# Mutations in a minibinder against a DUF1330 protein

The target was a DUF1330 domain-containing protein from Alphaproteobacteria.

Target sequence: MFLGHMGLFDEIEPTYDAMQAIKKLPPDDPIIVLSLLRFRHDLADGRSDAAWRDYQNGIGPVLTEYGAKRVTHGVVALDLVGPKGQWDVVGAFWYPNPKVLWRFMSDERVIDLIKIRRKAADDVTMMILTDQTNAFAGG

Starting binder sequence: SEELERQLDDFIDRRREILEQTLEITTSPDPNSEENRRREEELKKEIYKLFKEYRKLRGEEREEREREARRR

Here is the predicted structure of the unmutated complex.
């Protein structure tokens, strides 16, 4: 049973408490949202990939409008350490500060895209990172 | 099912509405007034109930997916 691995992440959407915690992050510091996703493999061939592409294509222009950017998007080629097959893709989005993230997450266009992502996803984990290297602060 | 998918989409919409109201309180001129504290407490109760419902729907979705996989 997979329940033990999912105890901390029962939902695939941010909780109220997690959303409120964004407000407590350093208000002027840039952040990176790291997303790990496993696709539904029970859908007809190609539908999960198509939904993910639609999400990625739709979200990009909105990110740019908010002054955010995609740091990376990668397909898991090999599980070097840890459980195999847990994640299919890893993505990361940079935001200039937490307020921008909060406004972005509340944008109606983003909400519509999240509905698309949810239907293609079997599991999602998201973490917010502070960029200790400042590698992305200059653009 | 179509009904289950509708209910899951409705969760996302209802969560957005509650979070927007919470943000309005937080950014108001007097976020700690007695009225605003009561409003926020009621919104917290609403979203807690909403997430409990969501967990049930997610469980139903997992069971539905497992049944469909066995038919293949």
């Amino acid at each position: 049973m997979f329940l033990g691995h999912m105890g901390l992440f029962d939902e695939i959407e941010p909780t109220y408490d997690a959303m409120q915690a964004i407000k407590k992050l350093p208000p002027d510091d840039p952040i990176i949202v790291l997303s790990l996703l496993r696709f539904r493999h029970d859908l007809a061939d190609g539908r999960s990939d198509a939904a993910w592409r639609d999400y990625q294509n739709g979200i990009g222009p909105v990110l740019t409008e908010y002054g955010a950017k995609r740091v990376t998007h990668g397909v898991v080629a090999l599980d070097l350490v840890g459980p195999k097959g847990q994640w299919d893709v890893v993505g990361a989005f940079w935001y200039p500060n937490p307020k921008v993230l909060w406004r972005f997450m509340s944008d109606e266009r983003v909400i519509d895209l999240i509905k698309i992502r949810r239907k293609a996803a079997d599991d999602v984990t998201m973490m917010i990172l502070t960029d200790q290297t400042n590698a992305f602060a200059g653009g | 099912s179509e009904e289950l998918e509708r209910q899951l989409d409705d969760f996302i919409d209802r969560r957005r509405e509650i979070l927007e109201q919470t943000l309005e309180i937080t950014t108001s001129p007097d976020p700690n007034s007695e009225e605003n504290r009561r409003r926020e407490e009621e919104l917290k109760k609403e979203i807690y109930k909403l997430f409990k419902e969501y967990r049930k729907l997610r469980g139903e979705e997992r069971e539905e997916r497992e049944r469909e996989a066995r038919r293949r």

Every structure and every verdict on binding here came from computation, not experiment.

## 1. D13->E

D13->E was predicted to leave binding about unchanged, so the starting design remained the baseline. On the binder's first helix, the aspartate had formed a salt bridge with target K115, whereas the longer glutamate only grazed target I111 and K115. That bridge seemed dispensable, though new contacts elsewhere may have compensated.

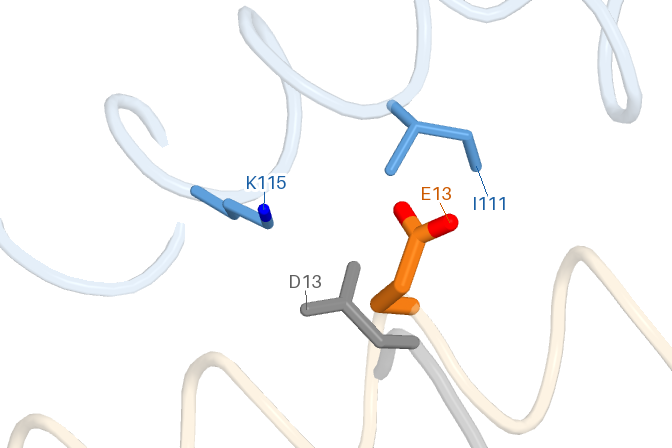
D13->E beside target I111 and K115, with the old side chain in gray, the new one in orange and target residues in blue. These views use one predicted model apiece and draw its polar contacts as dashes; only those that persist from model to model count as bonds in the text.

## 2. T26->W

With T26->W, the binder was modelled as tighter than the baseline. The threonine, on helix 1, had touched and hydrogen-bonded to target K23. Tryptophan gave up that bond but lay against target K23, K99 and W102. Its broad ring probably suited the lysines' aliphatic stems and the neighboring indole. The mutation was carried forward.

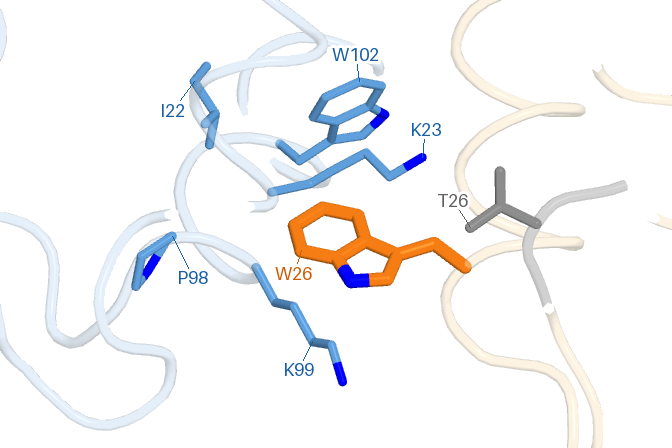
T26->W among target I22, K23, P98, K99 and W102.

## 3. T27->E

T27->E left the computed affinity much as it was and was not kept. Both side chains rested against target K99 from helix 1, and the glutamate added a salt bridge to target R103. Such pairs often barely repay the cost of shedding water, which may have been the case here.

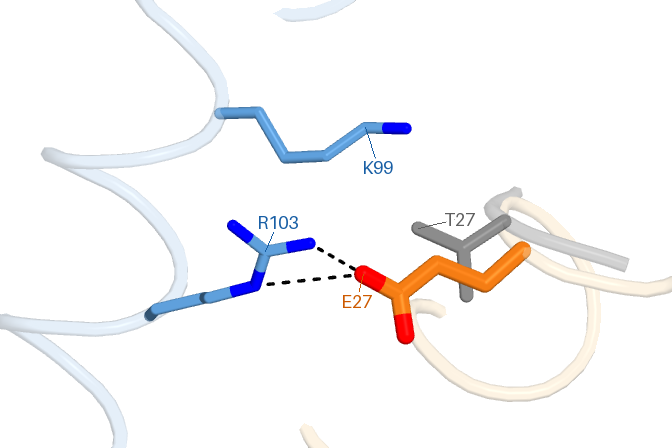
T27->E with target K99 and R103.

## 4. L8->P

The L8->P change hurt predicted binding severely and was discarded. The leucine had leaned on target R118, but the mutant could not be placed reliably on the target, leaving no contacts to compare. Proline lacks the amide hydrogen that a helix uses, so it plausibly distorted this stretch of helix 1.

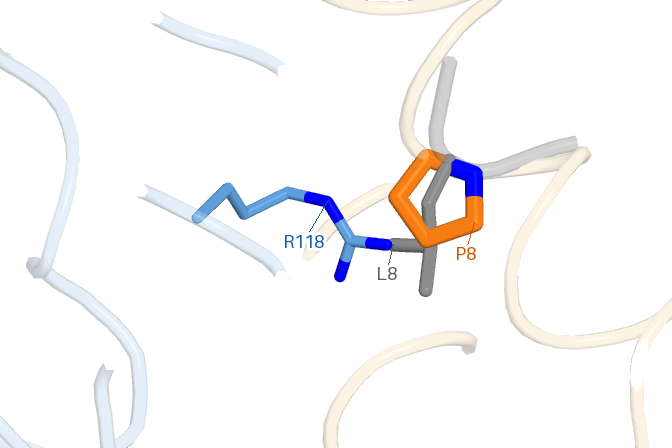
L8->P with target R118.

## 5. R15->F

R15->F was a wash in the predictions, and the baseline stood. The helix 1 arginine had made a salt bridge to target E13 and a hydrogen bond to the backbone of target P14. Phenylalanine instead packed against target P14 and M19, apparently trading polar bonds for nonpolar contact of similar worth.

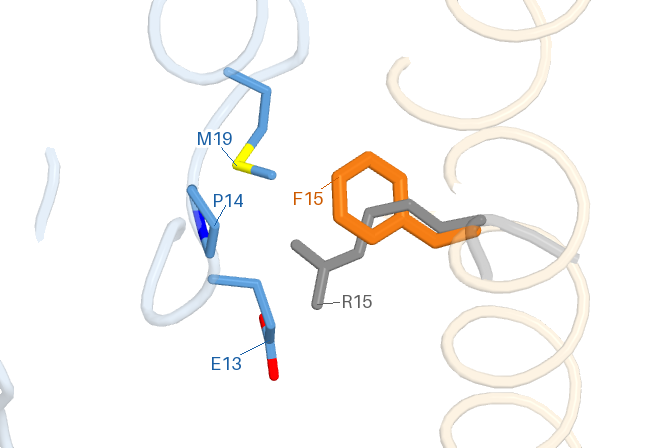
R15->F near target E13, P14 and M19.

## 6. D9->E/I18->Y

D9->E/I18->Y was predicted to make little difference to binding, and neither helix 1 mutation was retained. Glutamate preserved the aspartate's contact with target K115 and its salt bridge to target K119. The isoleucine had only brushed target Y16, while tyrosine reached target M19 and W102 and hydrogen-bonded to target Q20. Binder R15 lost its bond to the target backbone, perhaps offsetting those additions.

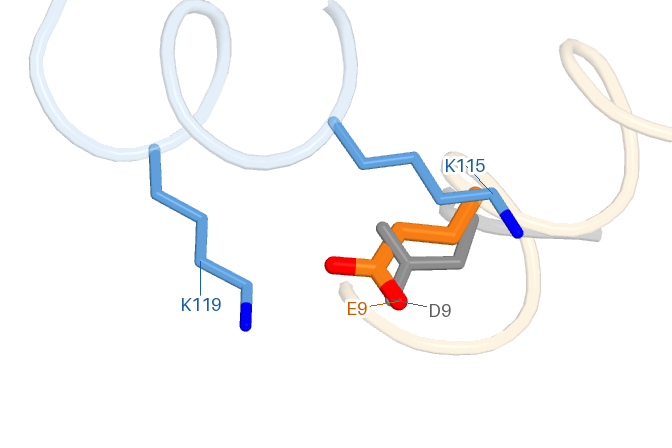
D9->E beside target K115 and K119.

## 7. D13->N/K44->F

The D13->N/K44->F candidate was modelled as far looser than the baseline and was dropped. Asparagine reduced the salt bridge with target K115 to a hydrogen bond. On helix 2, phenylalanine sat against target Y16, as the lysine had. Binder F51 also lost touch with target P14, and binder R62 lost a salt bridge to target D10. These modest shifts did not readily explain so large a fall, and neither mutation could be blamed alone.

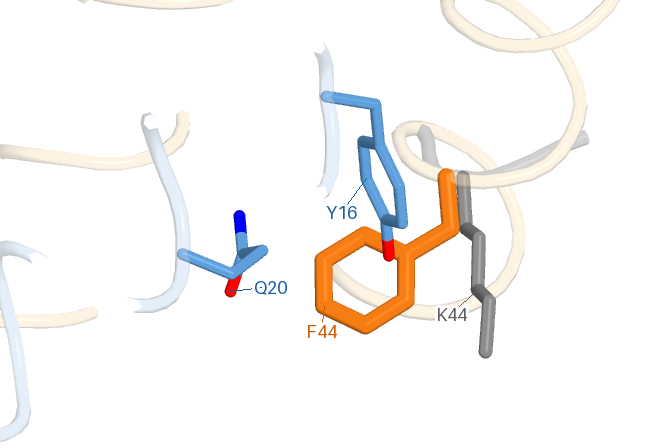
K44->F with target Y16 and Q20.

## 8. L23->W/W26->Y

L23->W/W26->Y weakened the computed affinity, so both old residues stayed. At binder position 23, tryptophan kept the leucine's contact with target W102 but exchanged target R103 for K99. Tyrosine at 26 held only target K23, letting go of K99 and W102, and binder T27 also parted from target K99. The large ring may have been better placed at 26, though the two mutations were not separated.

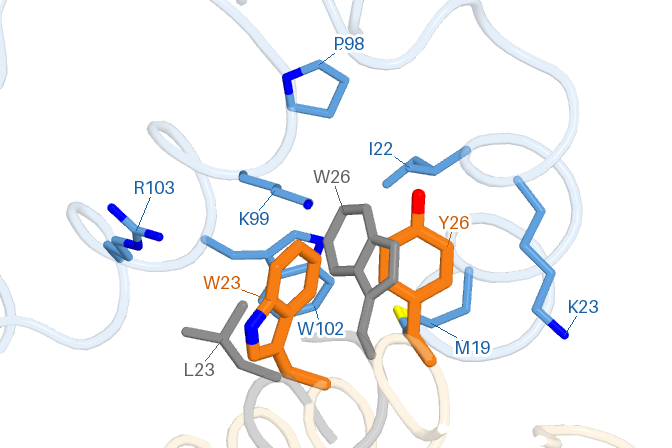
L23->W/W26->Y among target residues including K23, K99, W102 and R103.

## 9. I47->Y

The I47->Y change helped predicted binding and joined the baseline. From helix 2, isoleucine had contacted only target Y16. Tyrosine covered target T15 and Y16 and hydrogen-bonded to the backbone of target P14, a partner that binder R15 gave up. Binder Y48 also came against target Y16. A ring with a polar tip probably suited this spot, where an aromatic side chain lay beside accessible loop backbone.

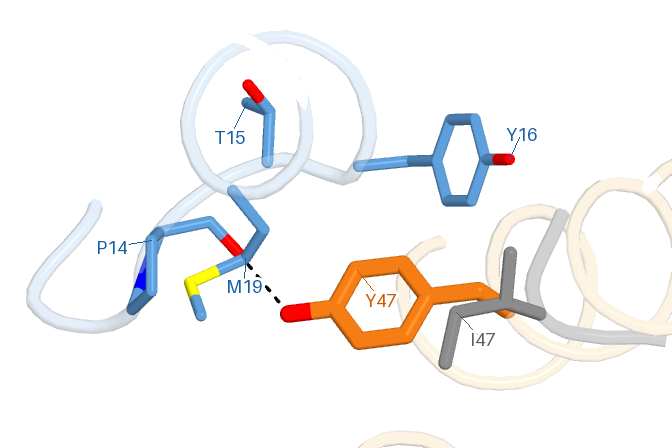
I47->Y with target P14, T15, Y16 and M19.

## 10. L23->R/R65->Y

L23->R/R65->Y was a large predicted setback and was not adopted. Arginine at 23 touched target W102 and R103 as leucine had, but brought a positive charge next to another. On helix 2, tyrosine at 65 replaced a like-charge approach to target R40 with a hydrogen bond, yet forfeited the salt bridge to target D122. Either mutation could have done the damage, and contacts with target M105 and K99 were lost elsewhere too.

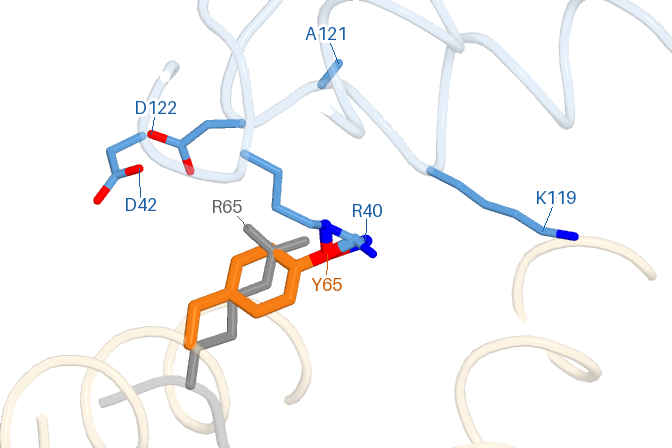
R65->Y near target R40, D42, K119, A121 and D122.

## 11. R15->N

R15->N was predicted to weaken binding, and arginine was retained. The salt bridge to target E13 disappeared, and asparagine found no lasting partner, while binder I12 slipped off target I114. Unlike the earlier phenylalanine, this short side chain seemed to offer nothing in return for the bridge.

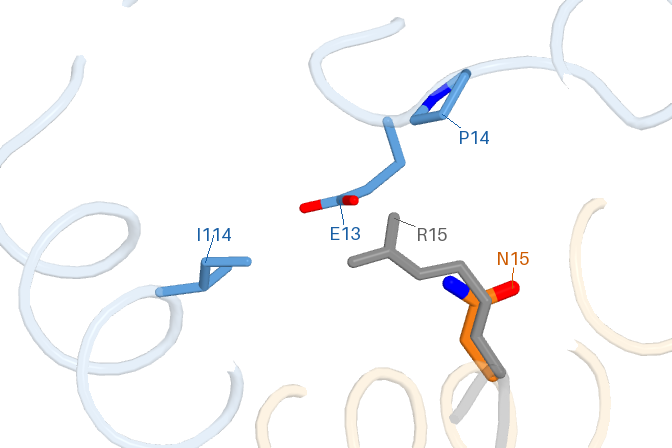
R15->N with target E13, P14 and I114.

## 12. I12->F/R16->P

With I12->F/R16->P, modelled binding was on par with the baseline, which stayed in place. At position 12 of helix 1, phenylalanine kept target E13, I114 and K115 and swapped target I111 for R118. Proline still touched target S106 and I111 but lacked the arginine's hydrogen bond to the S106 backbone and its contact with target E108. The contacts did not explain why a mid-helix proline was tolerated here.

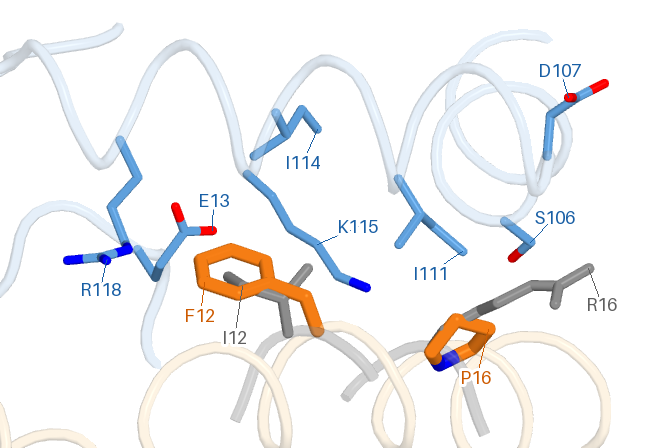
I12->F/R16->P among target residues including E13, S106, I111, I114 and R118.

## 13. F51->Y

F51->Y left the expected affinity essentially where it was and was set aside. The helix 2 phenylalanine had lain along target E11, E13, P14 and T15. Tyrosine kept the last three and hydrogen-bonded to the backbone of target E13. The shared ring probably mattered more than the hydroxyl.

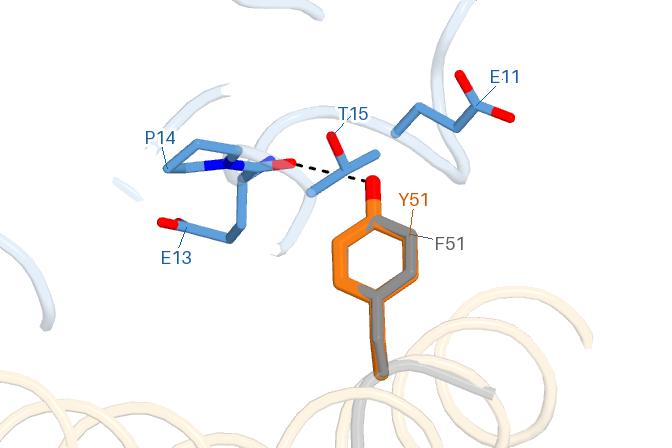
F51->Y beside target E11, E13, P14 and T15.

## 14. R15->M

The R15->M change hurt predicted binding and was rejected. Methionine touched target E13 but could not pair with its charge. Binder R16 took up a salt bridge there, while binder F11 lost target E13 and binder I12 moved from target I111 and I114 to R118. Methionine also missed the contacts with target P14 and M19 that may have compensated in the phenylalanine candidate.

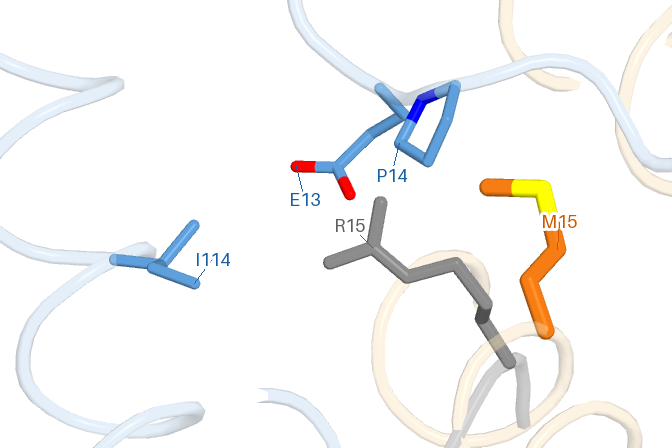
R15->M with target E13, P14 and I114.

## 15. E63->A

E63->A was computed to be a wash and was not carried forward. Neither glutamate nor alanine at this helix 2 position made any persistent contact with the target, which fitted the lack of effect.

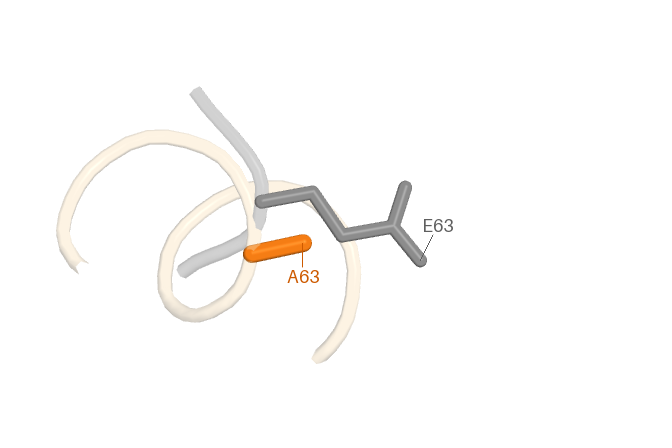
E63->A, with no target residue close enough to be drawn.

## 16. I12->L/T22->L

I12->L/T22->L was predicted to strengthen binding, and both helix 1 mutations entered the baseline. Leucine at 12 kept target I114 and K115 but released target E13 and I111. At 22, where threonine had met only target W102, leucine spanned target Y16 and W102. Binder E40 and Y48 gained hydrogen bonds to target Q20 and D17, respectively. A nonpolar link between two aromatic residues was a plausible explanation, but neither mutation was tried alone.

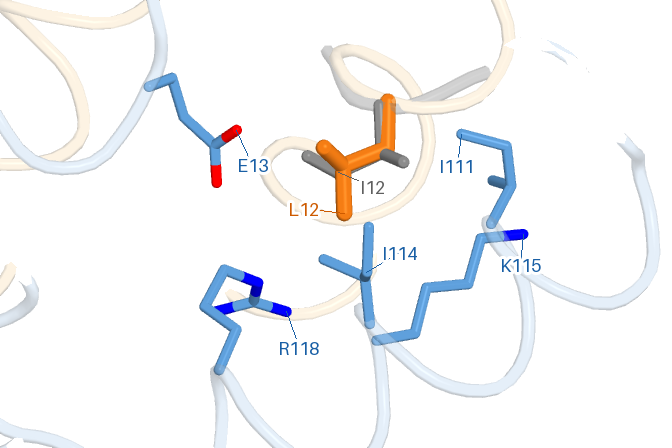
I12->L among target E13, I111, I114, K115 and R118.

## 17. F51->Y

On the updated baseline, F51->Y was modelled as binding about equally well, and phenylalanine stayed. Both rings lay against target E13, P14 and T15. Tyrosine again added a hydrogen bond to the target E13 backbone, while binder R58 lost one to the backbone of target D122. Once more the hydroxyl brought no evident net gain.

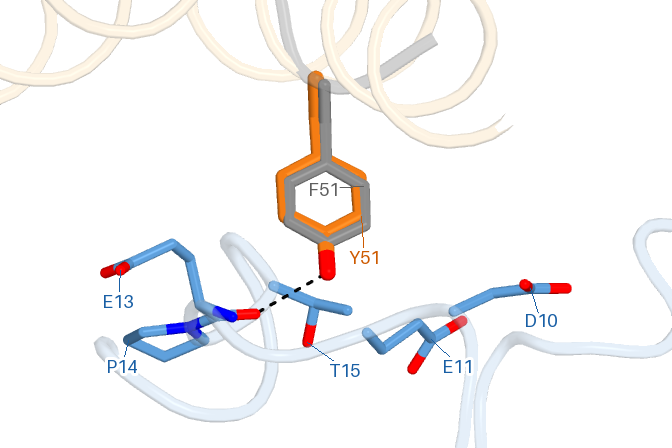
F51->Y near target D10, E11, E13, P14 and T15.

## What the target wants from a binder

The best design was candidate 16, which carried I12->L/T22->L/T26->W/I47->Y and was predicted to bind far better than the start, with a confidently modelled interface.

Final binder sequence: SEELERQLDDFLDRRREILEQLLEIWTSPDPNSEENRRREEELKKEYYKLFKEYRKLRGEEREEREREARRR

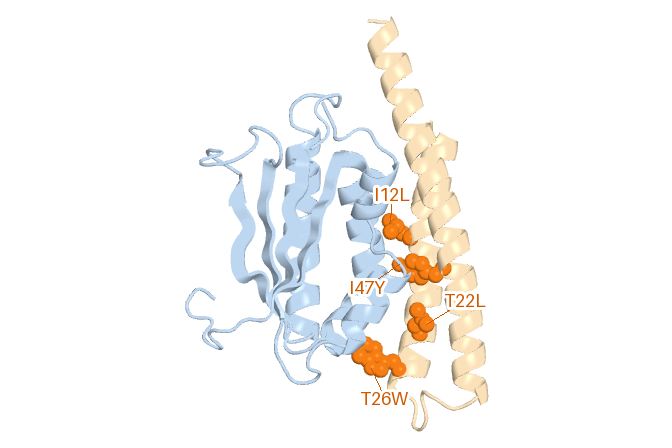
The whole final complex, with the target in pale blue, the binder in pale orange and the side chains that differ from the start as orange spheres.

The predictions favored generous packing around target W102 and Y16. On helix 1, binder L19, L22, L23 and W26 all met target W102, with the tryptophan also covering target K23 and K99. On helix 2, binder Y47, Y48 and F51 laid aromatic rings along the target from E13 to D17. Tryptophan at 26 and tyrosine at 47 each improved predicted binding alone, whereas the leucines at 12 and 22 were supported only as a pair. Position 51 accepted phenylalanine or tyrosine.

Complementary charges flanked this packing. Binder E5, D9 and D13 faced the basic patch of target K115, R118 and K119, while binder R15 paired with target E13 and binder R65 with target D122. At position 15 the predictions favored arginine over asparagine or methionine, although phenylalanine matched it on an earlier baseline.

The predictions argued against proline at binder position 8 and against the combinations D13->N/K44->F, L23->W/W26->Y and L23->R/R65->Y, which left leucine the safer choice at 23. They gave no clear reward for simply adding a salt bridge at 27 or a hydrogen bond at 51.